# Nanobody mutations against an Actinomycetes carrier domain-containing protein

Target, a carrier domain-containing protein from Actinomycetes: MGEDEAVALVTTLICRFRKVEASQVPPDADLADTLGFDSLDAAEILAAVHKETGREVEVCSMADLSTVAGIARHLVAAGAGS

Starting nanobody, numbered sequentially along the chain: QVQLQESGGGLVQPGGSLRLSCAASGSIGRIYIMGWYRQVPGKERELVATIDRDGTPDFADSARGRFTISRGNAKNTVYLQMNNLKPEDTAVYYCWSFSYDGELSVTWGQGTQVTVSS

The two are predicted to dock like this:
Amino acid sequence: MGEDEAVALVTTLICRFRKVEASQVPPDADLADTLGFDSLDAAEILAAVHKETGREVEVCSMADLSTVAGIARHLVAAGAGS
Amino acid sequence: QVQLQESGGGLVQPGGSLRLSCAASGSIGRIYIMGWYRQVPGKERELVATIDRDGTPDFADSARGRFTISRGNAKNTVYLQMNNLKPEDTAVYYCWSFSYDGELSVTWGQGTQVTVSS
Repeated sequence: MGEDEAVALVTTLICRFRKVEASQVPPDADLADTLGFDSLDAAEILAAVHKETGREVEVCSMADLSTVAGIARHLVAAGAGS
Repeated sequence: QVQLQESGGGLVQPGGSLRLSCAASGSIGRIYIMGWYRQVPGKERELVATIDRDGTPDFADSARGRFTISRGNAKNTVYLQMNNLKPEDTAVYYCWSFSYDGELSVTWGQGTQVTVSS
């Protein structure tokens, strides 16, 4: 899975769960500032990503998951290490 | 699967303190985040505090400075120390966790009532 595909997937999941447009979810925008995301929201998105891809994204710090691009990079890294 | 059990709720006077505990049991797997939400009837759940695997806490503004959160020695228990309690802190407090045991999931406890009477 490439980075562009990962960004698209994460964006799609966020738009579905929050009922927002993709334009409201820029990949580099802070999700807490733009959508009011908290730790639970990030956890639910990661669980949905795992359900869609089978990839466990290891989480050591929620700060690494503050943007769509950040989540996508961790998703790509999870598959690449196999 | 992981199961969460809250304890420590109850009645307290304004200005008082309570310590909530949440213990994980069952097939625990790897717990990434534990934390607390609270809910006043008729309102949406509100984040109170979380703690990640490294022990780094995060707090809602309403809790910052009055509450602390910690993990126990085995990291399968989380404690929420609530000081200087106010009537607006009255709510059902829910423990939650984010964990992996063959699947990533969010798990919720049953809730414990905290009542701050004035």

Nothing here is tested in the laboratory: all structures and binding effects are computed predictions.

## Trial 1: Asp52Trp/Asp58Glu/Tyr100Ser

Problem: How does the starting binder respond to two mutations in CDR2 and a smaller residue in CDR3?

Solution: The variant is predicted to boost binding and becomes the baseline. Where Asp52 only grazes the target, Trp52 rests against target Ser39, Val59, Ser61, Met62 and Leu65, a partly hydrophobic patch that plausibly suits its broad ring. The longer Glu58 reaches target Met62. Ser100 trades tyrosine's packing against target His50 and Glu56 for a hydrogen bond to the latter.

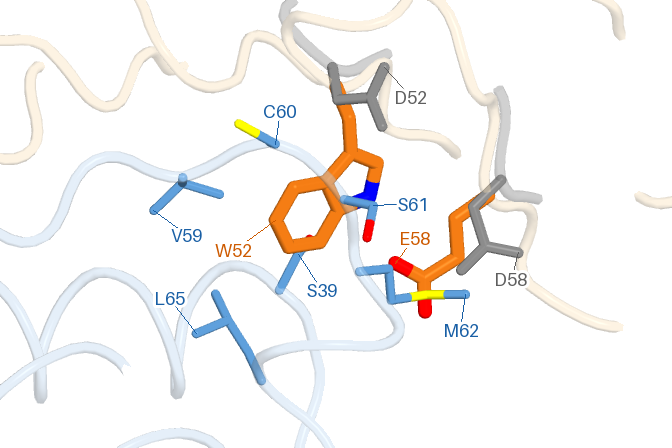
Asp52Trp/Asp58Glu near target Ser39, Met62 and Leu65, with old side chains gray, new ones orange and target residues blue. The close-ups each come from a single predicted structure, whose polar contacts are dashed; only those that persist from model to model count as bonds in the text.

## Trial 2: Arg53Glu/Phe98Leu

Problem: What follows from a charge reversal in CDR2 and the removal of a ring in CDR3?

Solution: This pair scores far above the baseline and replaces it. Leu98 keeps phenylalanine's contacts with target Ala43 and Leu46 but not Ala47, while position 53 stays peripheral. Binder Thr50 and Glu58 gain hydrogen bonds to target Ser39, so the smaller leucine may let the binder settle differently, though either mutation could be responsible.

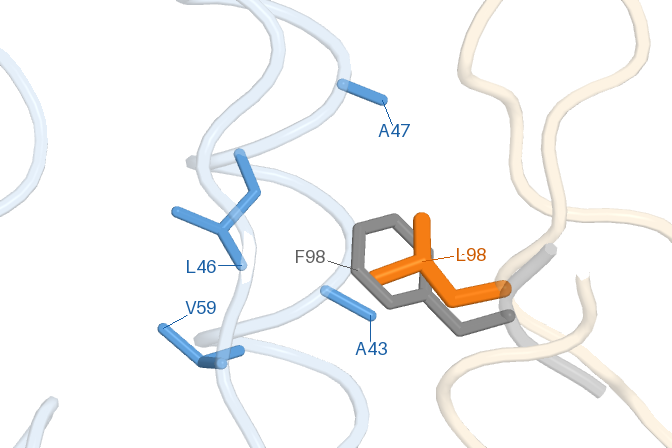
Phe98Leu beside target Ala43, Leu46 and Ala47.

## Trial 3: Tyr32Val/Leu98Gln/Leu104Phe/Val106Ile

Problem: What happens when CDR1 position 32 shrinks, 98 turns polar, and 104 and 106 in CDR3 grow?

Solution: A much weaker binder is expected. Val32 loses tyrosine's hydrogen bond to target Glu56 and its packing against that residue and target Glu58. Gln98 bonds to the backbone of target Ala43 but puts an amide in hydrophobic surroundings. Phe104 and Ile106 keep their predecessors' contacts, making the first two mutations the likelier causes.

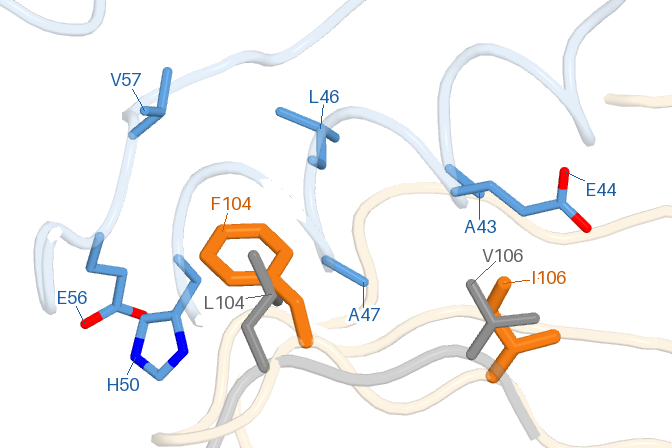
Leu104Phe/Val106Ile near target Ala43, Glu44, Leu46, Ala47 and His50.

## Trial 4: Trp52Asp/Asp54Gly/Leu98Phe

Problem: How does the binder fare with its original residues at 52 and 98 and a glycine in CDR2?

Solution: It scores below the baseline. Asp52 only skims the patch that tryptophan covers, and Gly54 gives up aspartate's contact with target Cys60. Phe98 adds target Val59 to its neighbors, apparently too little to compensate.

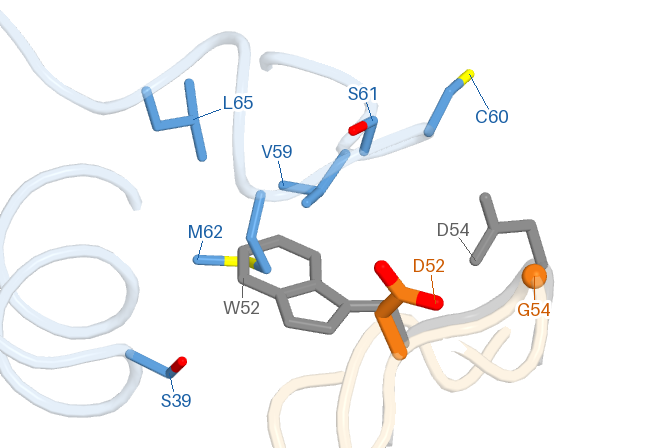
Trp52Asp/Asp54Gly near target Cys60, Ser61, Met62 and Leu65.

## Trial 5: Trp52Asp/Glu58Asp/Ser100Tyr

Problem: What does undoing the first trial's mutations do to the present baseline?

Solution: The reversal is predicted to diminish binding sharply. Asp52 forfeits the ring's packing, the shorter Asp58 no longer hydrogen-bonds to target Ser39, and Tyr100 loses serine's bond to target Glu56. Binder Thr50 also lets go of target Ser39. The trio matters, but individual shares remain unresolved.

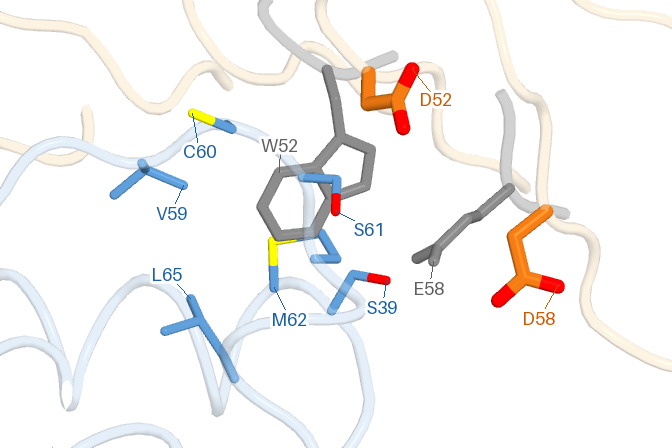
Trp52Asp/Glu58Asp near target Ser39, Ser61 and Met62.

## Trial 6: Arg30Tyr/Tyr32Met/Asp54Gln

Problem: What is the effect of uncharged residues at 30 and 54, together with methionine at 32?

Solution: The variant falls far below the baseline in score. Tyr30 cannot form arginine's salt bridge with target Glu58, Met32 lacks the hydroxyl that bonds to target Glu56, and Gln54 only brushes target Cys60. The acidic target loop seems to favor a positive charge and a hydrogen-bond donor.

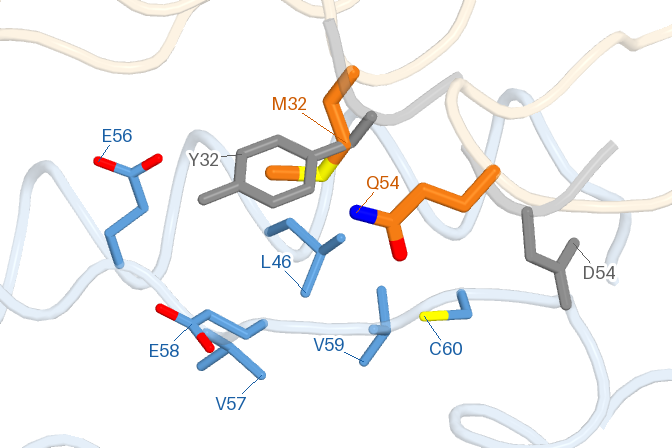
Tyr32Met/Asp54Gln near target Glu56, Glu58 and Cys60.

## Trial 7: Asp54Trp/Glu58Leu/Leu104Val

Problem: What if two CDR2 acids become hydrophobic while CDR3 position 104 is shortened?

Solution: This is expected to be a far weaker binder. The complex cannot be modelled reliably, so the new contacts are unknown. Leu58 could not reproduce glutamate's hydrogen bond to target Ser39, and Val104 has less reach than the leucine spanning target Leu46, Ala47, His50 and Glu56. Trp54 may also disturb the contact with target Cys60.

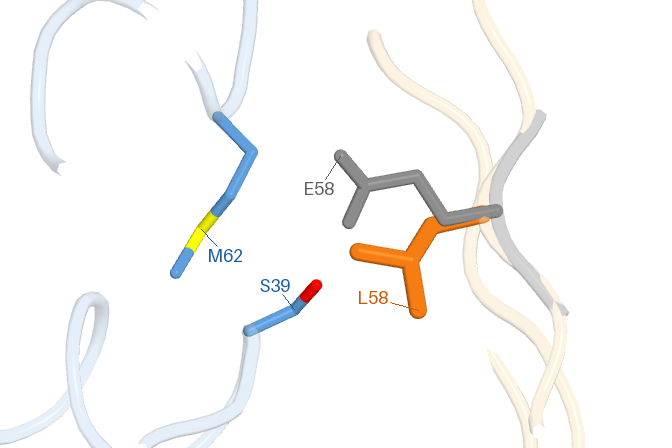
Glu58Leu near target Ser39 and Met62, with the variant overlaid on the earlier design's pose.

## Trial 8: Glu53Tyr/Gly102Leu/Glu103Gln

Problem: How do a ring at CDR2 position 53 and two CDR3 substitutions compare with the baseline?

Solution: Together they are predicted to diminish binding greatly. Tyr53 gains packing against target Cys60, but Gln103 loosens glutamate's contact with target His50, and binder Glu58 loses its bond to target Ser39. Leu102, like glycine, hardly meets the target, though it may restrict the loop's shape. These modest contact changes do not fully explain the drop.

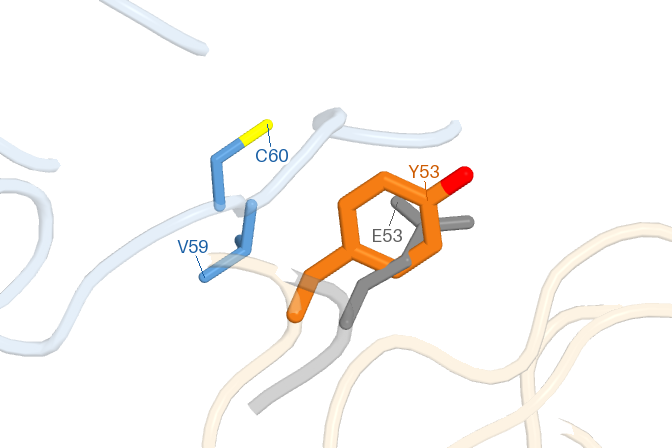
Glu53Tyr beside target Val59 and Cys60.

## Trial 9: Ile33Val/Trp96Met

Problem: What comes of smaller hydrophobic residues at 33 in CDR1 and 96 in CDR3?

Solution: The pair scores above the baseline and is carried forward. Val33, like isoleucine, has little contact. Met96 retains target Leu40 but releases target Ser39 and Ala43. Less bulk may allow a closer fit nearby: binder Tyr37 gains a hydrogen bond to the backbone of target Leu40, while Trp52 bonds to target Ser39 and reaches target Ala42.

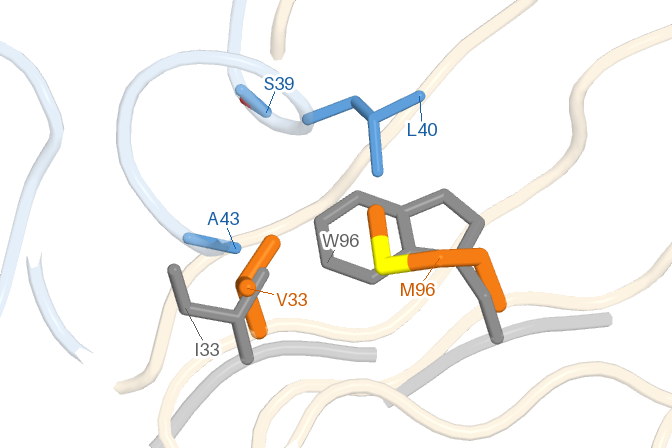
Ile33Val/Trp96Met near target Ser39, Leu40 and Ala43.

## Trial 10: Trp52Asp/Glu53Ile/Asp54Arg/Glu58Asp

Problem: What happens when four CDR2 positions change at once?

Solution: The design scores far below the baseline, with no dependable binding geometry. In the baseline, Trp52 and Glu58 hydrogen-bond to target Ser39, while Glu53 and Asp54 form backbone-to-backbone bonds with target Cys60. Changing them all probably undermines this loop's hold.

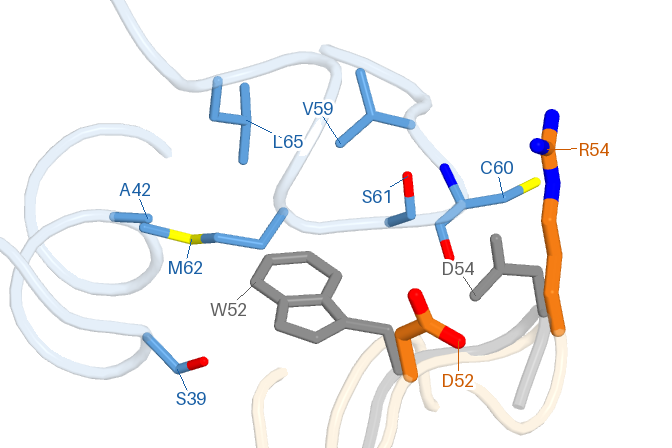
Trp52Asp/Asp54Arg near target Ser39, Cys60 and Met62, with the variant superposed on the earlier design's pose.

## Trial 11: Val33Ile/Asp54Arg/Thr56Ile/Glu58Asp

Problem: How do arginine at 54 and aspartate at 58 fare alongside isoleucines at 33 and 56?

Solution: Predicted binding diminishes steeply. Asp58 loses glutamate's contact with target Asp38 and its hydrogen bonds to target Ser39, suggesting that length matters as well as charge. Arg54 keeps the backbone bond to target Cys60 but leaves target Ser61, and binder Glu53 loses its own backbone bond. Neither isoleucine makes firm contact.

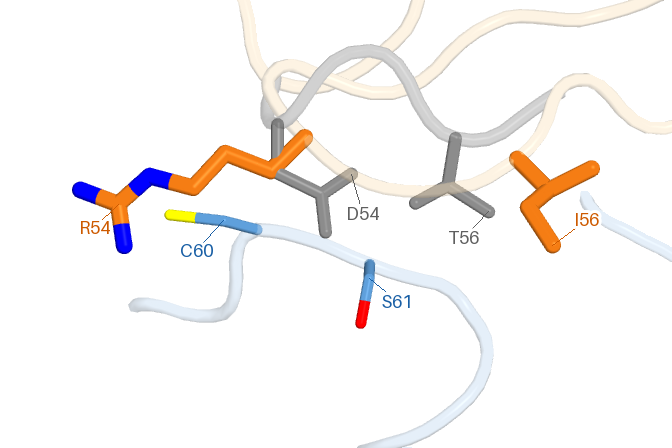
Asp54Arg/Thr56Ile beside target Cys60 and Ser61.

## Trial 12: Arg30Gln/Tyr32Leu/Ser100Asn

Problem: What results from amides at 30 and 100 and a leucine at 32?

Solution: The variant is expected to be a much weaker binder. Gln30 loses the salt bridge to target Glu58, and Leu32 loses tyrosine's hydrogen bond and packing along the same acidic loop. Asn100 preserves serine's bond to target Glu56, which points toward the CDR1 mutations.

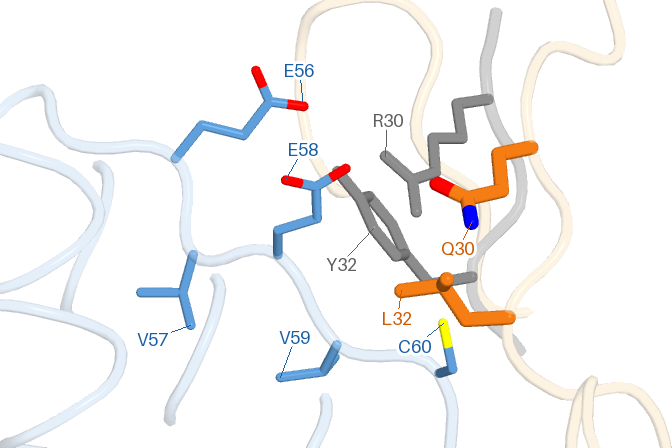
Arg30Gln/Tyr32Leu near target Glu56, Glu58 and Val59.

## Trial 13: Tyr32Gln/Val33Tyr/Ser100Asp

Problem: What if tyrosine moves from position 32 to 33, with glutamine in its place and an acid at 100?

Solution: The score lands far below the baseline's, and the binder's placement is too uncertain to read contacts. Asp100 might repel target Glu56, serine's former partner. Gln32 lacks the ring that lies against the acidic loop, and Tyr33 may crowd target Ser39.

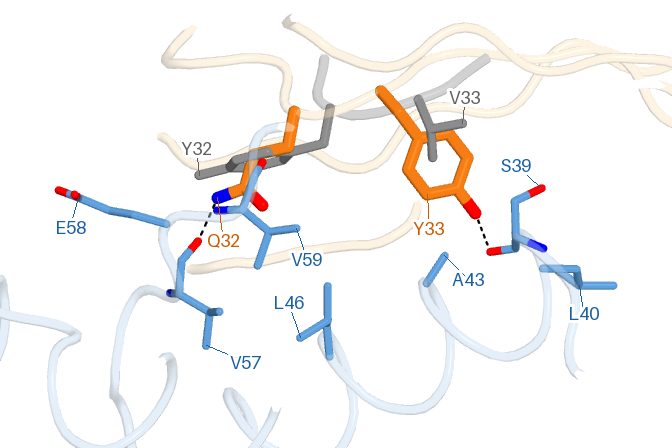
Tyr32Gln/Val33Tyr near target Ser39, Ala43 and Glu58.

## Trial 14: Gly29Ser/Thr56Ile/Ser99Ala/Asp101Ser

Problem: What do four mutations spread over all three CDRs do?

Solution: They are predicted to boost binding, and this variant becomes the baseline. None of the new residues touches the target consistently, and of the old ones only Thr56 grazes it, at target Ser61. Binder Asp54 gains a hydrogen bond to that serine. Altered loop shape or less negative charge near an acidic target could help, but direct contacts offer little explanation.

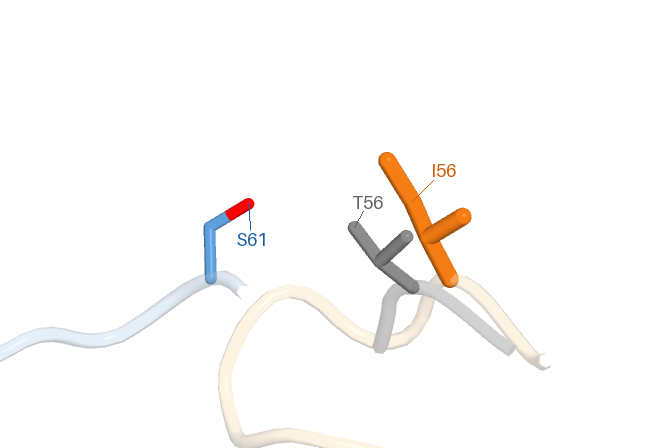
Thr56Ile near target Ser61.

## Trial 15: Met96Arg/Val106Ala

Problem: How does CDR3 respond to a positive charge at 96 and a smaller side chain at 106?

Solution: A far weaker binder is expected. Arg96 keeps contact with target Leu40 and adds a salt bridge to target Glu44, but Ala106 loses valine's packing against target Ala43 and Glu44. Binder Asp54 and Glu58 also lose hydrogen bonds, to target Ser61 and the target Ser39 backbone respectively. The new charge pair apparently cannot offset the looser fit.

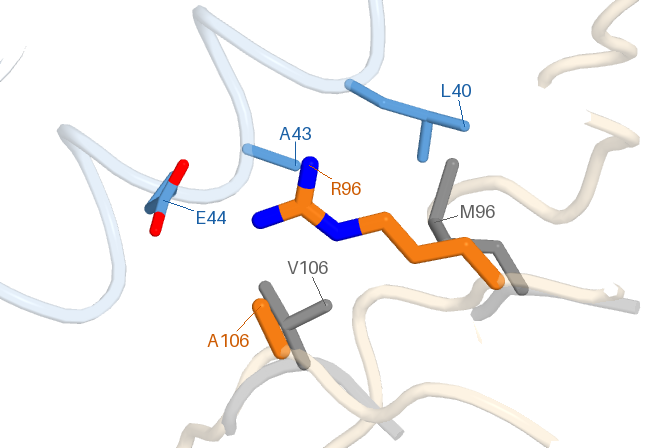
Met96Arg/Val106Ala near target Leu40, Ala43 and Glu44.

## Trial 16: Trp52Asp/Glu58Asp/Met96Trp/Ser100Tyr

Problem: What happens when these four positions return to their starting residues?

Solution: The reversion is predicted to diminish binding heavily, and no trustworthy complex emerges. It removes the side chains that bond to target Ser39 from 52 and 58 and to target Glu56 from 100, and restores bulk beside target Leu40. The later mutations do not appear to make up for this.

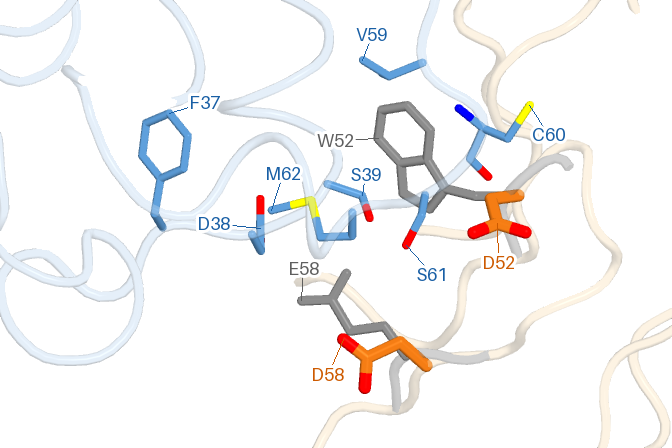
Trp52Asp/Glu58Asp near target Asp38, Ser39 and Met62, with the variant placed on the earlier design's pose.

## Trial 17: Val33Phe/Leu104Ile

Problem: What is the effect of a ring at 33 and a leucine isomer at 104?

Solution: This pair scores far below the baseline. Phe33 presses against target Ser39 and Ala43, which valine only skims, while Ile104, branching nearer the backbone, loses target Leu46. Binder Tyr32 slips off target Glu58, and Asp54 loses its bond to target Ser61. Crowding at 33 or a poorer shape at 104 could be responsible.

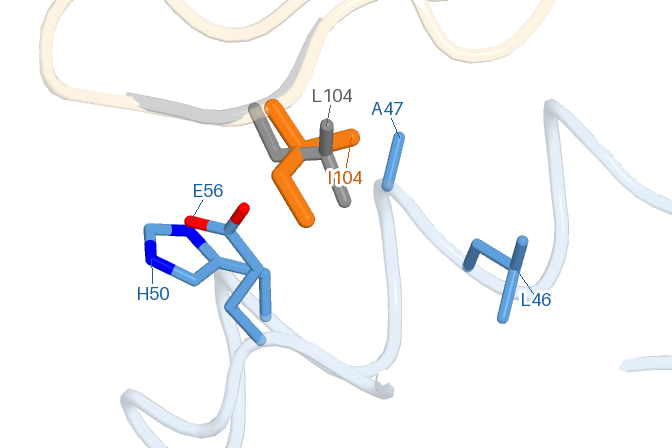
Leu104Ile beside target Leu46, Ala47, His50 and Glu56.

## Trial 18: Tyr32Phe/Leu98Pro

Problem: What follows when position 32 loses its hydroxyl and 98 becomes proline?

Solution: The variant is expected to be a considerably weaker binder. Phe32 cannot hydrogen-bond to target Glu56 and lies against target Leu46 instead. Pro98 keeps target Ala43 but loses leucine's contact with target Leu46, and may distort the CDR3 backbone. The two effects cannot be separated.

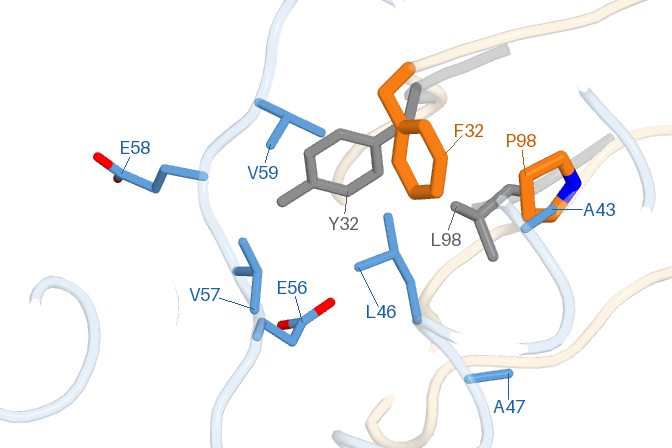
Tyr32Phe/Leu98Pro near target Ala43, Leu46 and Glu56.

## What this target wants from a binder

The best design comes from trial 14 and carries the mutations of trials 1, 2, 9 and 14. It scores far above the start, with a confidently predicted interface.

Final nanobody: QVQLQESGGGLVQPGGSLRLSCAASGSISRIYVMGWYRQVPGKERELVATIWEDGIPEFADSARGRFTISRGNAKNTVYLQMNNLKPEDTAVYYCMSLASSGELSVTWGQGTQVTVSS

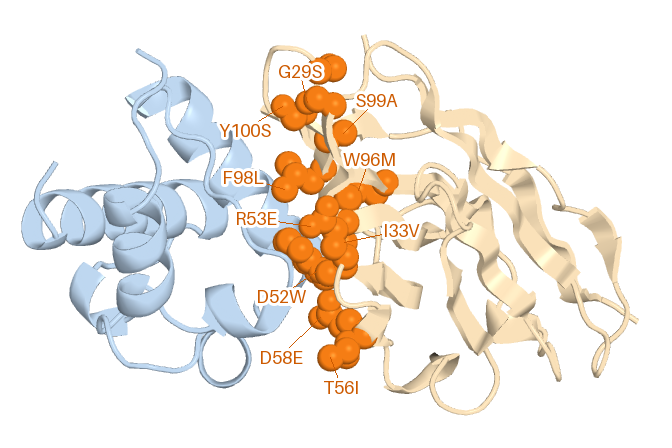
The final complex, with the target pale blue, the binder pale orange and side chains that differ from the start as orange spheres.

The predictions favor a large aromatic at binder position 52, covering target Ser39, Ala42, Met62 and Leu65. Around it, binder Thr50 and the long acidic Glu58 hydrogen-bond to target Ser39, and the backbone at 53 and 54 pairs with target Cys60.

Facing the acidic loop of target Glu56 and Glu58, they favor positive Arg30, the ring and hydroxyl of Tyr32, and a small neutral donor such as Ser100. Along the target helix from Leu40 to His50, they favor moderate hydrophobes: binder Met96, Leu98, Leu104 and Val106, supported by framework Tyr37 and Trp108.

The predictions disfavor combinations that put aspartate at binder position 52 or 58, replace Arg30 or Tyr32, add a ring at 33, or bring polarity or proline to 98. Because every trial changes several residues, these preferences are inferences from groups of mutations.